User: The target is a bacterial DUF5050 domain-containing protein.

Target sequence: MRRCILFVMLIGVFLSAQQIEQLAFVSLLNGNEDIFLVNEDGTGLMQLTDDPGNDWQPKWSPDGRQIAFISDRNGNPDIFIMDADGKNVKNLSNSEANDWDPRWTVDGRILFLTDRNRYWELFIVDRDGSHLKPFLQGSIPEQHMCWSPDGTKIAEESDATGNWEIYIGDAERKQMVNITNNPADDIDPCWNESGTKIAFVSDRDGDQEIFVILPDGTGLRQITKNTVDDHTPQWRPKVK

Starting minibinder: MKKELSEESKELIKAEKEIEKKFLKEAEKTKNKYKLRKLFEEAIEEMYKVQQKHKGDDDEVVKEDNSELTNSLLKLV

Modelled complex:
């Protein structure tokens, strides 16, 4: 019995190190846009936000422990942060202006665009809300989920064939291969951290739902199935 | 005496209007809220980039009030 308990504990530690991956996404299940979390097998659906405002553009922190997002719950779009379980919600930018396009730096700060000085400029803030200031560097870091994590492949949506499909090619886009073969619209591809899976949005069942496919076009699975639109899938990075 | 716009200010305003025109043209093609927000995000990134090009010269280029342009873009999303 003690050996069985130890064996189960060791297996559990090993399995959690290779854990089932999770997706954050936006859903209209409550009538307004809220952020949800789901396991890649469609189990474990959890609502993360439930305020009366709209919440969108979830962005995982590099350590997989927090989510930055946009919310208009205070009357205008501001940058918010929360824990992965939806707790400890905080308005990081708290302005009367429009704050948009949150992005995590590699060191765990948040960049965002703001029009608080009557033109769009980049600001940075620590995850605890301190040190809010203009970011005077000239470049916005690339953070589009269309690139594989190793930078060797790109996944793009294209309507060149008459409907939206997901294409994969090398970084130079020399040969783009359609990996979805469906009359519906397939959009918003997002690579997982290991580059082994792509989440995307499809309306093949009447409304937008989250799907997952392998980069070779096999292994298609539907992750969400309901009567409302689900969009903006974001793979959770490995928890560090 | 009225202050004439510099050539840099005229170039910036032209670039900003082209970004707005491109956004509005693409936004007409869809009612999908996610796509509209993505288009707007791309537009404000372009706005930042063109505005940044002129920021290193002097503060005079930044005197043109862009809040009306920004608000018109936000009404579509």
């Amino acid at each position: 019995m003690r050996r069985c308990i130890l064996f189960v504990m060791l297996i559990g530690v090993f399995l959690s190190a290779q854990q089932i991956e999770q997706l954050a996404f936006v859903s209209l299940l409550n009538g307004n846009e809220d952020i949800f979390l789901v396991n890649e097998d469609g189990t474990g659906l959890m609502q993360l936000t439930d305020d009366p405002g709209n919440d969108w553009q979830p962005k995982w922190s590099p350590d997989g422990r927090q989510i930055a997002f946009i919310s208009d719950r205070n009357g205008n779009p501001d940058i918010f942060i929360m824990d992965a379980d939806g707790k400890n919600v905080k308005n990081l930018s708290n302005s009367e202006a429009n704050d948009w396009d949150p992005r995590w730096t590699v060191d765990g700060r948040i960049l965002f665009l703001t029009d608080r000085n009557r033109y769009w400029e980049l600001f940075i803030v620590d995850r605890d809300g301190s040190h809010l200031k203009p970011f005077l560097q000239g470049s916005i870091p690339e953070q589009h989920m269309c690139w594989s994590p190793d930078g060797t492949k790109i996944a793009e949506e294209s309507d060149a064939t008459g409907n939206w499909e997901i294409y994969i090619g090398d970084a130079e886009r020399k040969q783009m291969v359609n990996i979805t073969n469906n009359p519906a619209d397939d959009i918003d591809p997002c690579w997982n951290e290991s580059g082994t899976k792509i989440a995307f949005v499809s309306d093949r069942d009447g409304d937008q739902e989250i799907f997952v496919i392998l980069p070779d076009g096999t292994g298609l699975r539907q992750i969400t199935k309901n009567t409302v639109d689900d969009h903006t899938p974001q793979w959770r990075p490995k928890v560090k | 005496m009225k202050k004439e716009l510099s050539e840099e200010s005229k170039e910036l305003i032209k670039a900003e209007k082209e970004i707005e025109k491109k956004f509005l043209k693409e936004a007409e093609k869809t009612k999908n809220k996610y796509k509209l927000r993505k288009l707007f995000e791309e537009a404000i990134e372009e706005m930042y980039k063109v505005q940044q090009k002129h920021k290193g010269d002097d503060d005079e280029v930044v005197k043109e009030d862009n809040s009306e342009l920004t608000n018109s873009l936000l009404k579509l999303v």

Expert: All the structures and binding effects discussed here come from computation, and none is a measurement.

User: What does the first trial, K63R, do?

Expert: The binder's K63, in helix 3, has no stable contact with the target. The replacement is superior by the score and becomes the running best. Arginine only grazes target R118 and Y119, so the gain may be indirect: binder N71 gains a hydrogen bond to target N98, and binder Y48 now packs against target W120.

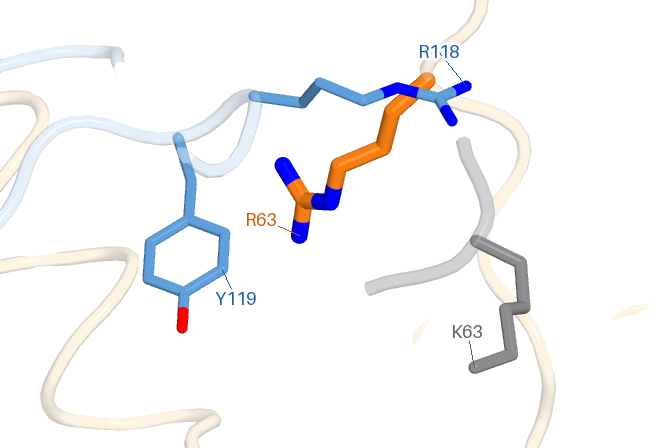
K63R near target R118 and Y119, with the old side chain gray, the new one orange and target residues blue. Throughout, dashed lines are the polar contacts of just the one model drawn; the text follows the consensus of the predictions, so the two can differ.

User: What about Y34K/F40V/I44Y/Q51F, in helix 2?

Expert: Y34 hydrogen-bonds to target D188, F40 and I44 lie against target W100 and W120, and Q51 bonds to that W120's backbone. This combination is predicted to bind far more weakly. The pose shifts, both hydrogen bonds disappear, V40 hardly reaches target W100 and Y44 leaves it. Poorer coverage of the tryptophans may matter, but no single replacement can be blamed.

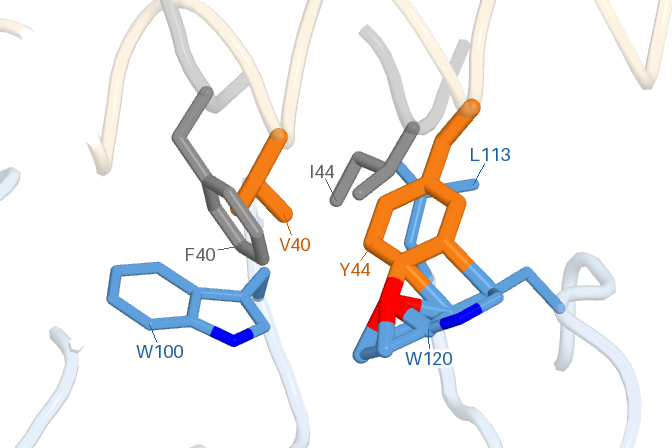
I44Y and F40V with target W100, L113 and W120.

User: And K35E/F40L/Y48F/Q51L?

Expert: K35 forms a salt bridge with target E157, and Y48 rests on target L113, L122 and I140 while bonding to the backbone of target G138. F40 and Q51 sit as before. The set is predicted to destabilize the complex. The binder shifts, E35 and L40 make no lasting contact, and both backbone hydrogen bonds vanish, any of which could contribute.

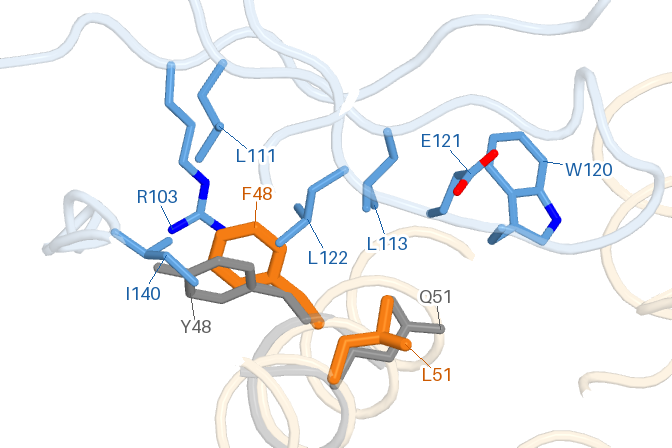
Y48F and Q51L with target L113, W120, L122 and I140.

User: How does E41D fare?

Expert: E41, in helix 2, presses against the like-charged target D101. Aspartate is inferior by the score. It hydrogen-bonds to target Q57 and W100 but keeps the negative charge, and binder R37 loses its packing on target W100, which may outweigh the new bonds.

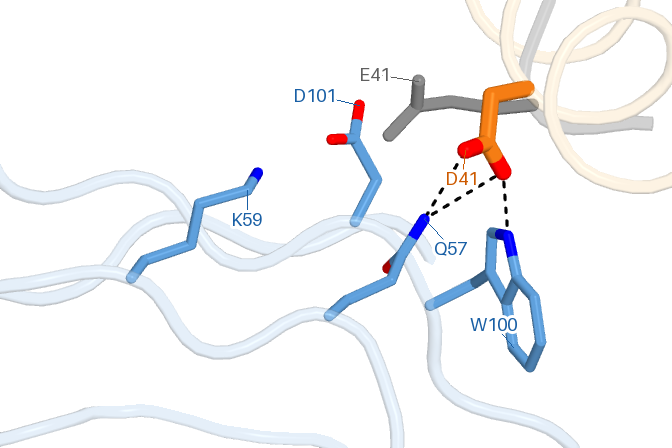
E41D with target Q57, W100 and D101.

User: What happens with Y48F alone?

Expert: Y48 combines hydrophobic packing with its bond to target G138. Phenylalanine is predicted to bind more weakly. The ring keeps nearly all its neighbors, so the missing hydroxyl and its hydrogen bond are the likely cause.

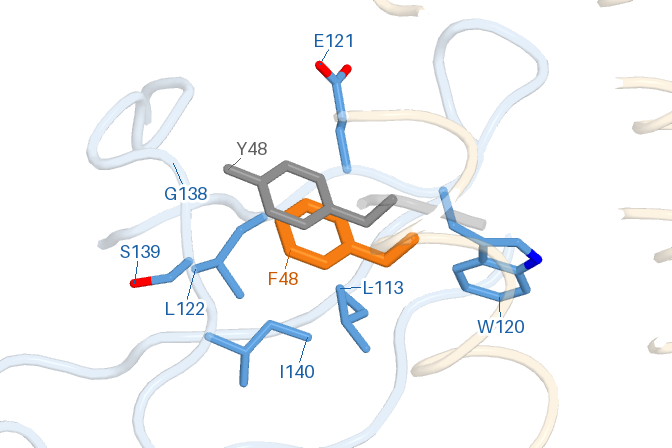
Y48F with target L113, L122, G138 and I140.

User: What does Y34H do?

Expert: Y34 touches target I187 and hydrogen-bonds to target D188. Histidine is predicted to stabilize the complex and joins the running best. It bonds to both D188 and H231 of the target, probably because its compact ring offers two polar nitrogens. Binder K35 switches its salt bridge from target E157 to D185, and binder K38 gains one with target D188.

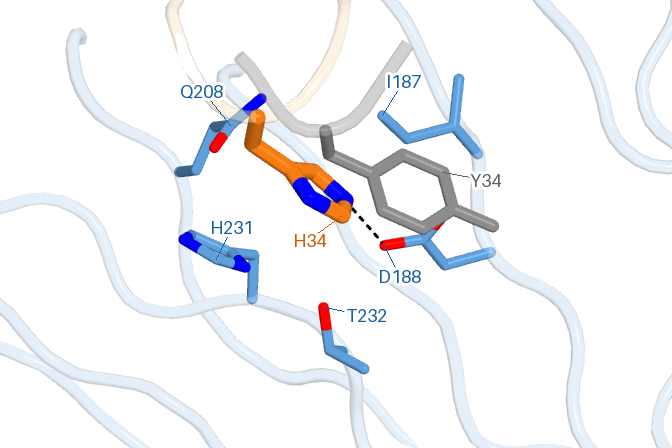
Y34H with target I187, D188 and H231.

User: And K33Y, next door?

Expert: The binder's K33 only brushes target E33 and N54. By the score, tyrosine is far inferior. It packs on target E33, while binder T70 loses its bond to target W120 and binder L74 leaves target N98. Losing a positive charge near an acid may hurt, though the contacts hardly explain so large a drop.

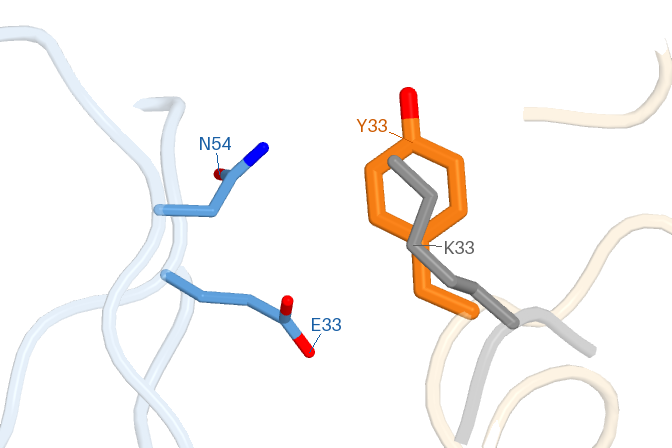
K33Y with target E33 and N54.

User: What about N32D/E41T/D58L/E60D?

Expert: Loop residue N32 bonds to target D229, and E41 bonds to target Q57 near the acidic D101. D58, also in a loop, has no steady partner, and E60 in helix 3 pairs with target R118. The combination is predicted to bind more tightly and becomes the running best.

D32 bonds to target Q208, despite lying near the like-charged D229. T41 bonds to target Q57 and W100 without bringing a charge, L58 packs on target Y119, and D60 keeps the salt bridge. Less repulsion at position 41 and extra hydrophobic contact are plausible reasons, but this trial cannot separate them.

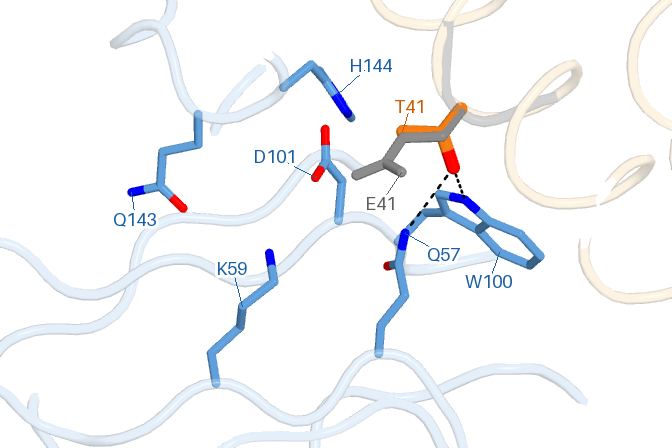
E41T with target Q57, W100 and D101.

User: How does D57Q compare?

Expert: The binder's loop residue D57 has no regular contact with the target. The score is about the same, so D57 stays. Glutamine finds no partner either, which probably explains the indifference.

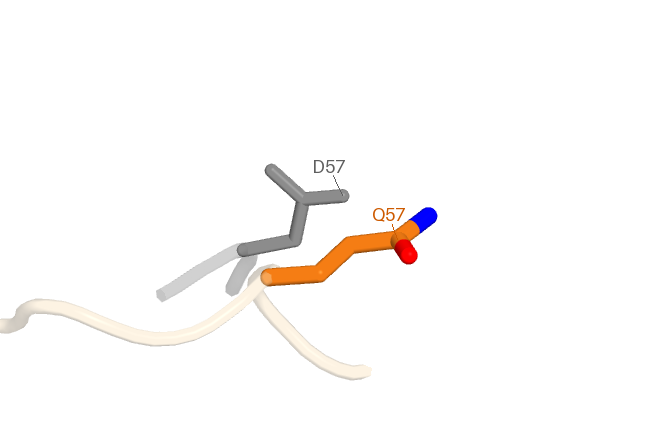
D57Q, with no target residue near enough to draw.

User: And E64D?

Expert: E64, in helix 3, forms a salt bridge with target R118. Predicted binding is essentially unchanged, and E64 is kept. Aspartate makes the same bridge, suggesting that charge matters more than length here.

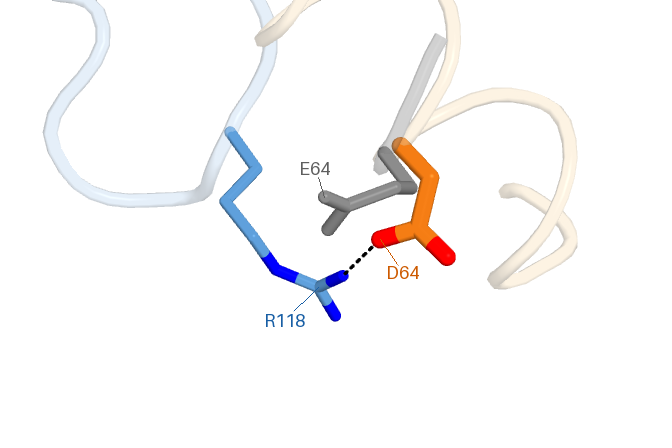
E64D with target R118.

User: What comes of H34E/K35L/Y48F/S67Y?

Expert: H34 bonds to target D188 and H231, K35 pairs with target D185, Y48 bonds to target G138, and S67 in helix 3 skims target R118. Together the replacements are inferior by the score. E34 bonds to target T232 but brings negative charge near D188. L35 trades its salt bridge for packing that includes target W164, and Y67 leans on target R118. F48 again lacks its hydrogen bond, a likely contributor given its result alone.

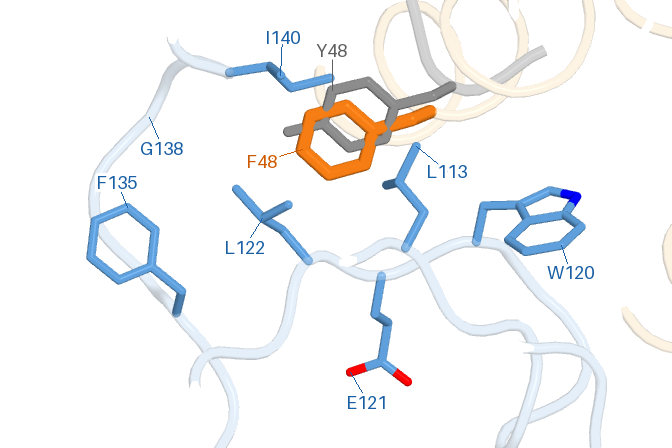
Y48F with target L113, W120, G138 and I140.

User: What does K33R do?

Expert: Binder K33 makes only glancing contact with target E33. Arginine scores about level, so lysine remains. It too only grazes the target, and unlike tyrosine it preserves a flexible, positive side chain, which may be all this position needs.

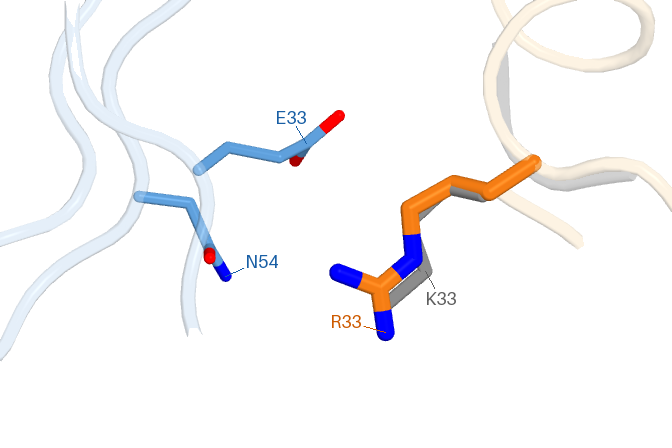
K33R with target E33 and N54.

User: And L58S?

Expert: L58 rests on target Y119. Serine is predicted to destabilize the complex. It loses that contact, and binder D60 loses its salt bridge to target R118. Although binder N66 gains backbone bonds, the leucine appears to help anchor this region.

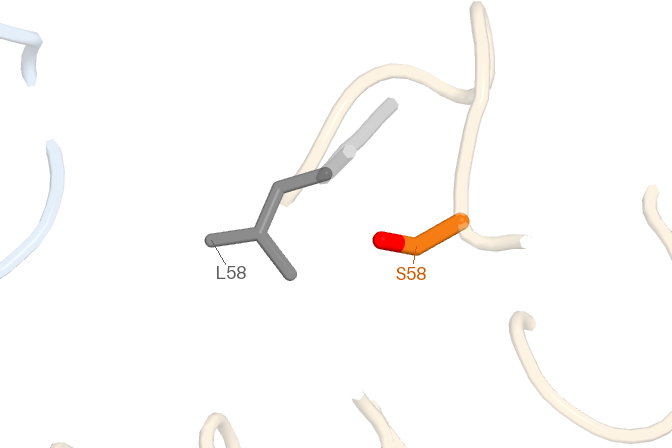
L58S, with no target residue within drawing range.

User: How about L58M?

Expert: The starting point is again leucine against target Y119. Methionine leaves predicted binding about the same and is not adopted. It packs on the same ring, suggesting that either sizeable hydrophobic side chain serves.

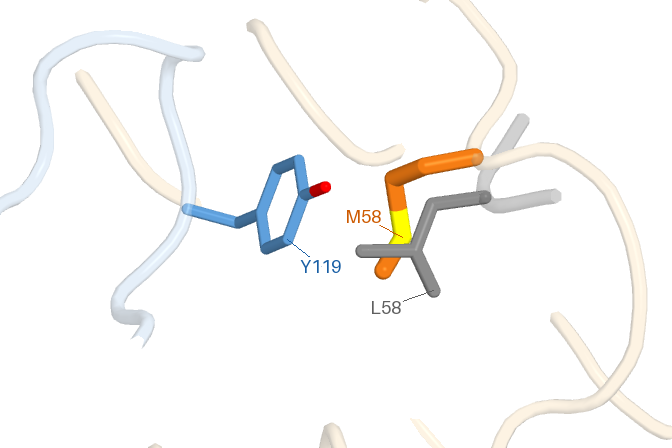
L58M with target Y119.

User: What happens with R37V?

Expert: R37, in helix 2, forms a salt bridge with target E33 and lies along target W56 and W100. The valine variant is predicted to bind more weakly. Short and uncharged, valine loses the bridge and scarcely reaches target W100, probably giving up both of arginine's roles.

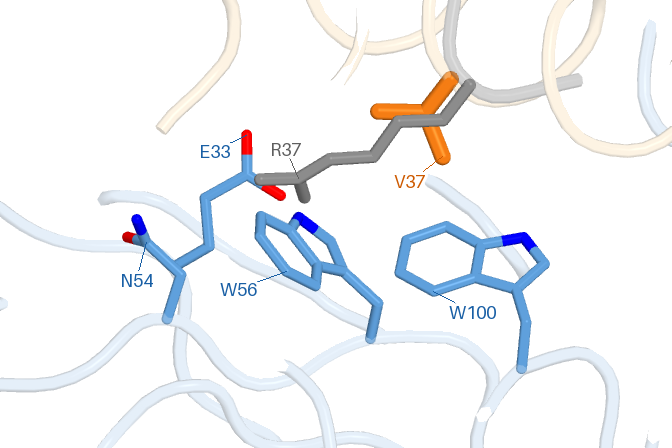
R37V with target E33, W56 and W100.

User: And R37Y?

Expert: This replaces the same arginine between the target's acid and tryptophans. It is predicted to destabilize the complex greatly. Tyrosine packs on both rings and hydrogen-bonds to target E33, while binder D60 loses its bridge to target R118. Both replacements at 37 point to a need for positive charge, though the contacts don't show why tyrosine costs more.

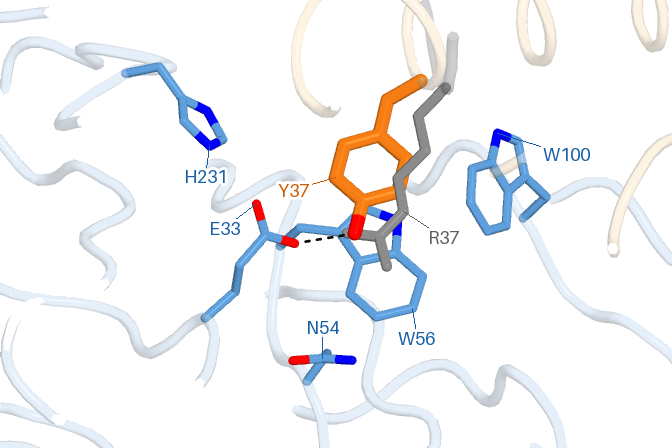
R37Y with target E33, W56 and W100.

User: What about I44N?

Expert: I44 nestles among target W100, L113 and W120. Asparagine is inferior by the score. It hydrogen-bonds to target W120 but leaves the other two, and binder F40 also loses contact with that W120. A polar bond seems a poor substitute for filling this hydrophobic patch.

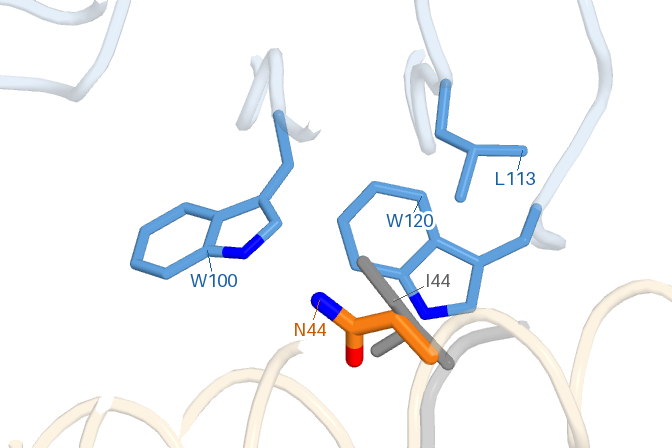
I44N with target W100, L113 and W120.

User: Which design is best overall?

Expert: The one carrying N32D/Y34H/E41T/D58L/E60D/K63R. It is far superior to the start by the score, and its interface is predicted with confidence.

Final sequence: MKKELSEESKELIKAEKEIEKKFLKEAEKTKDKHKLRKLFTEAIEEMYKVQQKHKGDLDDVVREDNSELTNSLLKLV

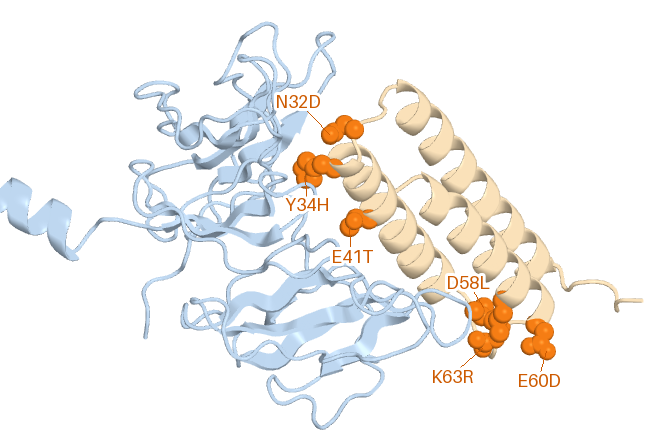
The final complex, with the target pale blue, the binder pale orange and side chains that differ from the start as orange spheres.

User: So what does this target want from a binder?

Expert: The predictions favor a hydrophobic center on helix 2. Binder I44 and F40 cover target W100 and W120, though position 40 changes only alongside others. Binder Y48 needs its hydroxyl as well as its ring, apparently to reach the backbone of target G138.

Around that center, they favor arginine at binder 37 for target E33 and the tryptophans, histidine at 34 for target D188 and H231, and lysine or arginine at 33. Binder K35 and K38 complement the target's acids. Neutral threonine at 41 looks suitable near target D101, but is never tested alone.

Near target R118 and Y119, the favored binder residues are leucine or methionine at 58, arginine rather than lysine at 63, and acids at 60 and 64. The predictions argue most strongly against tyrosine at 33 or 37, and also against valine at 37, aspartate at 41, asparagine at 44, phenylalanine at 48 and serine at 58.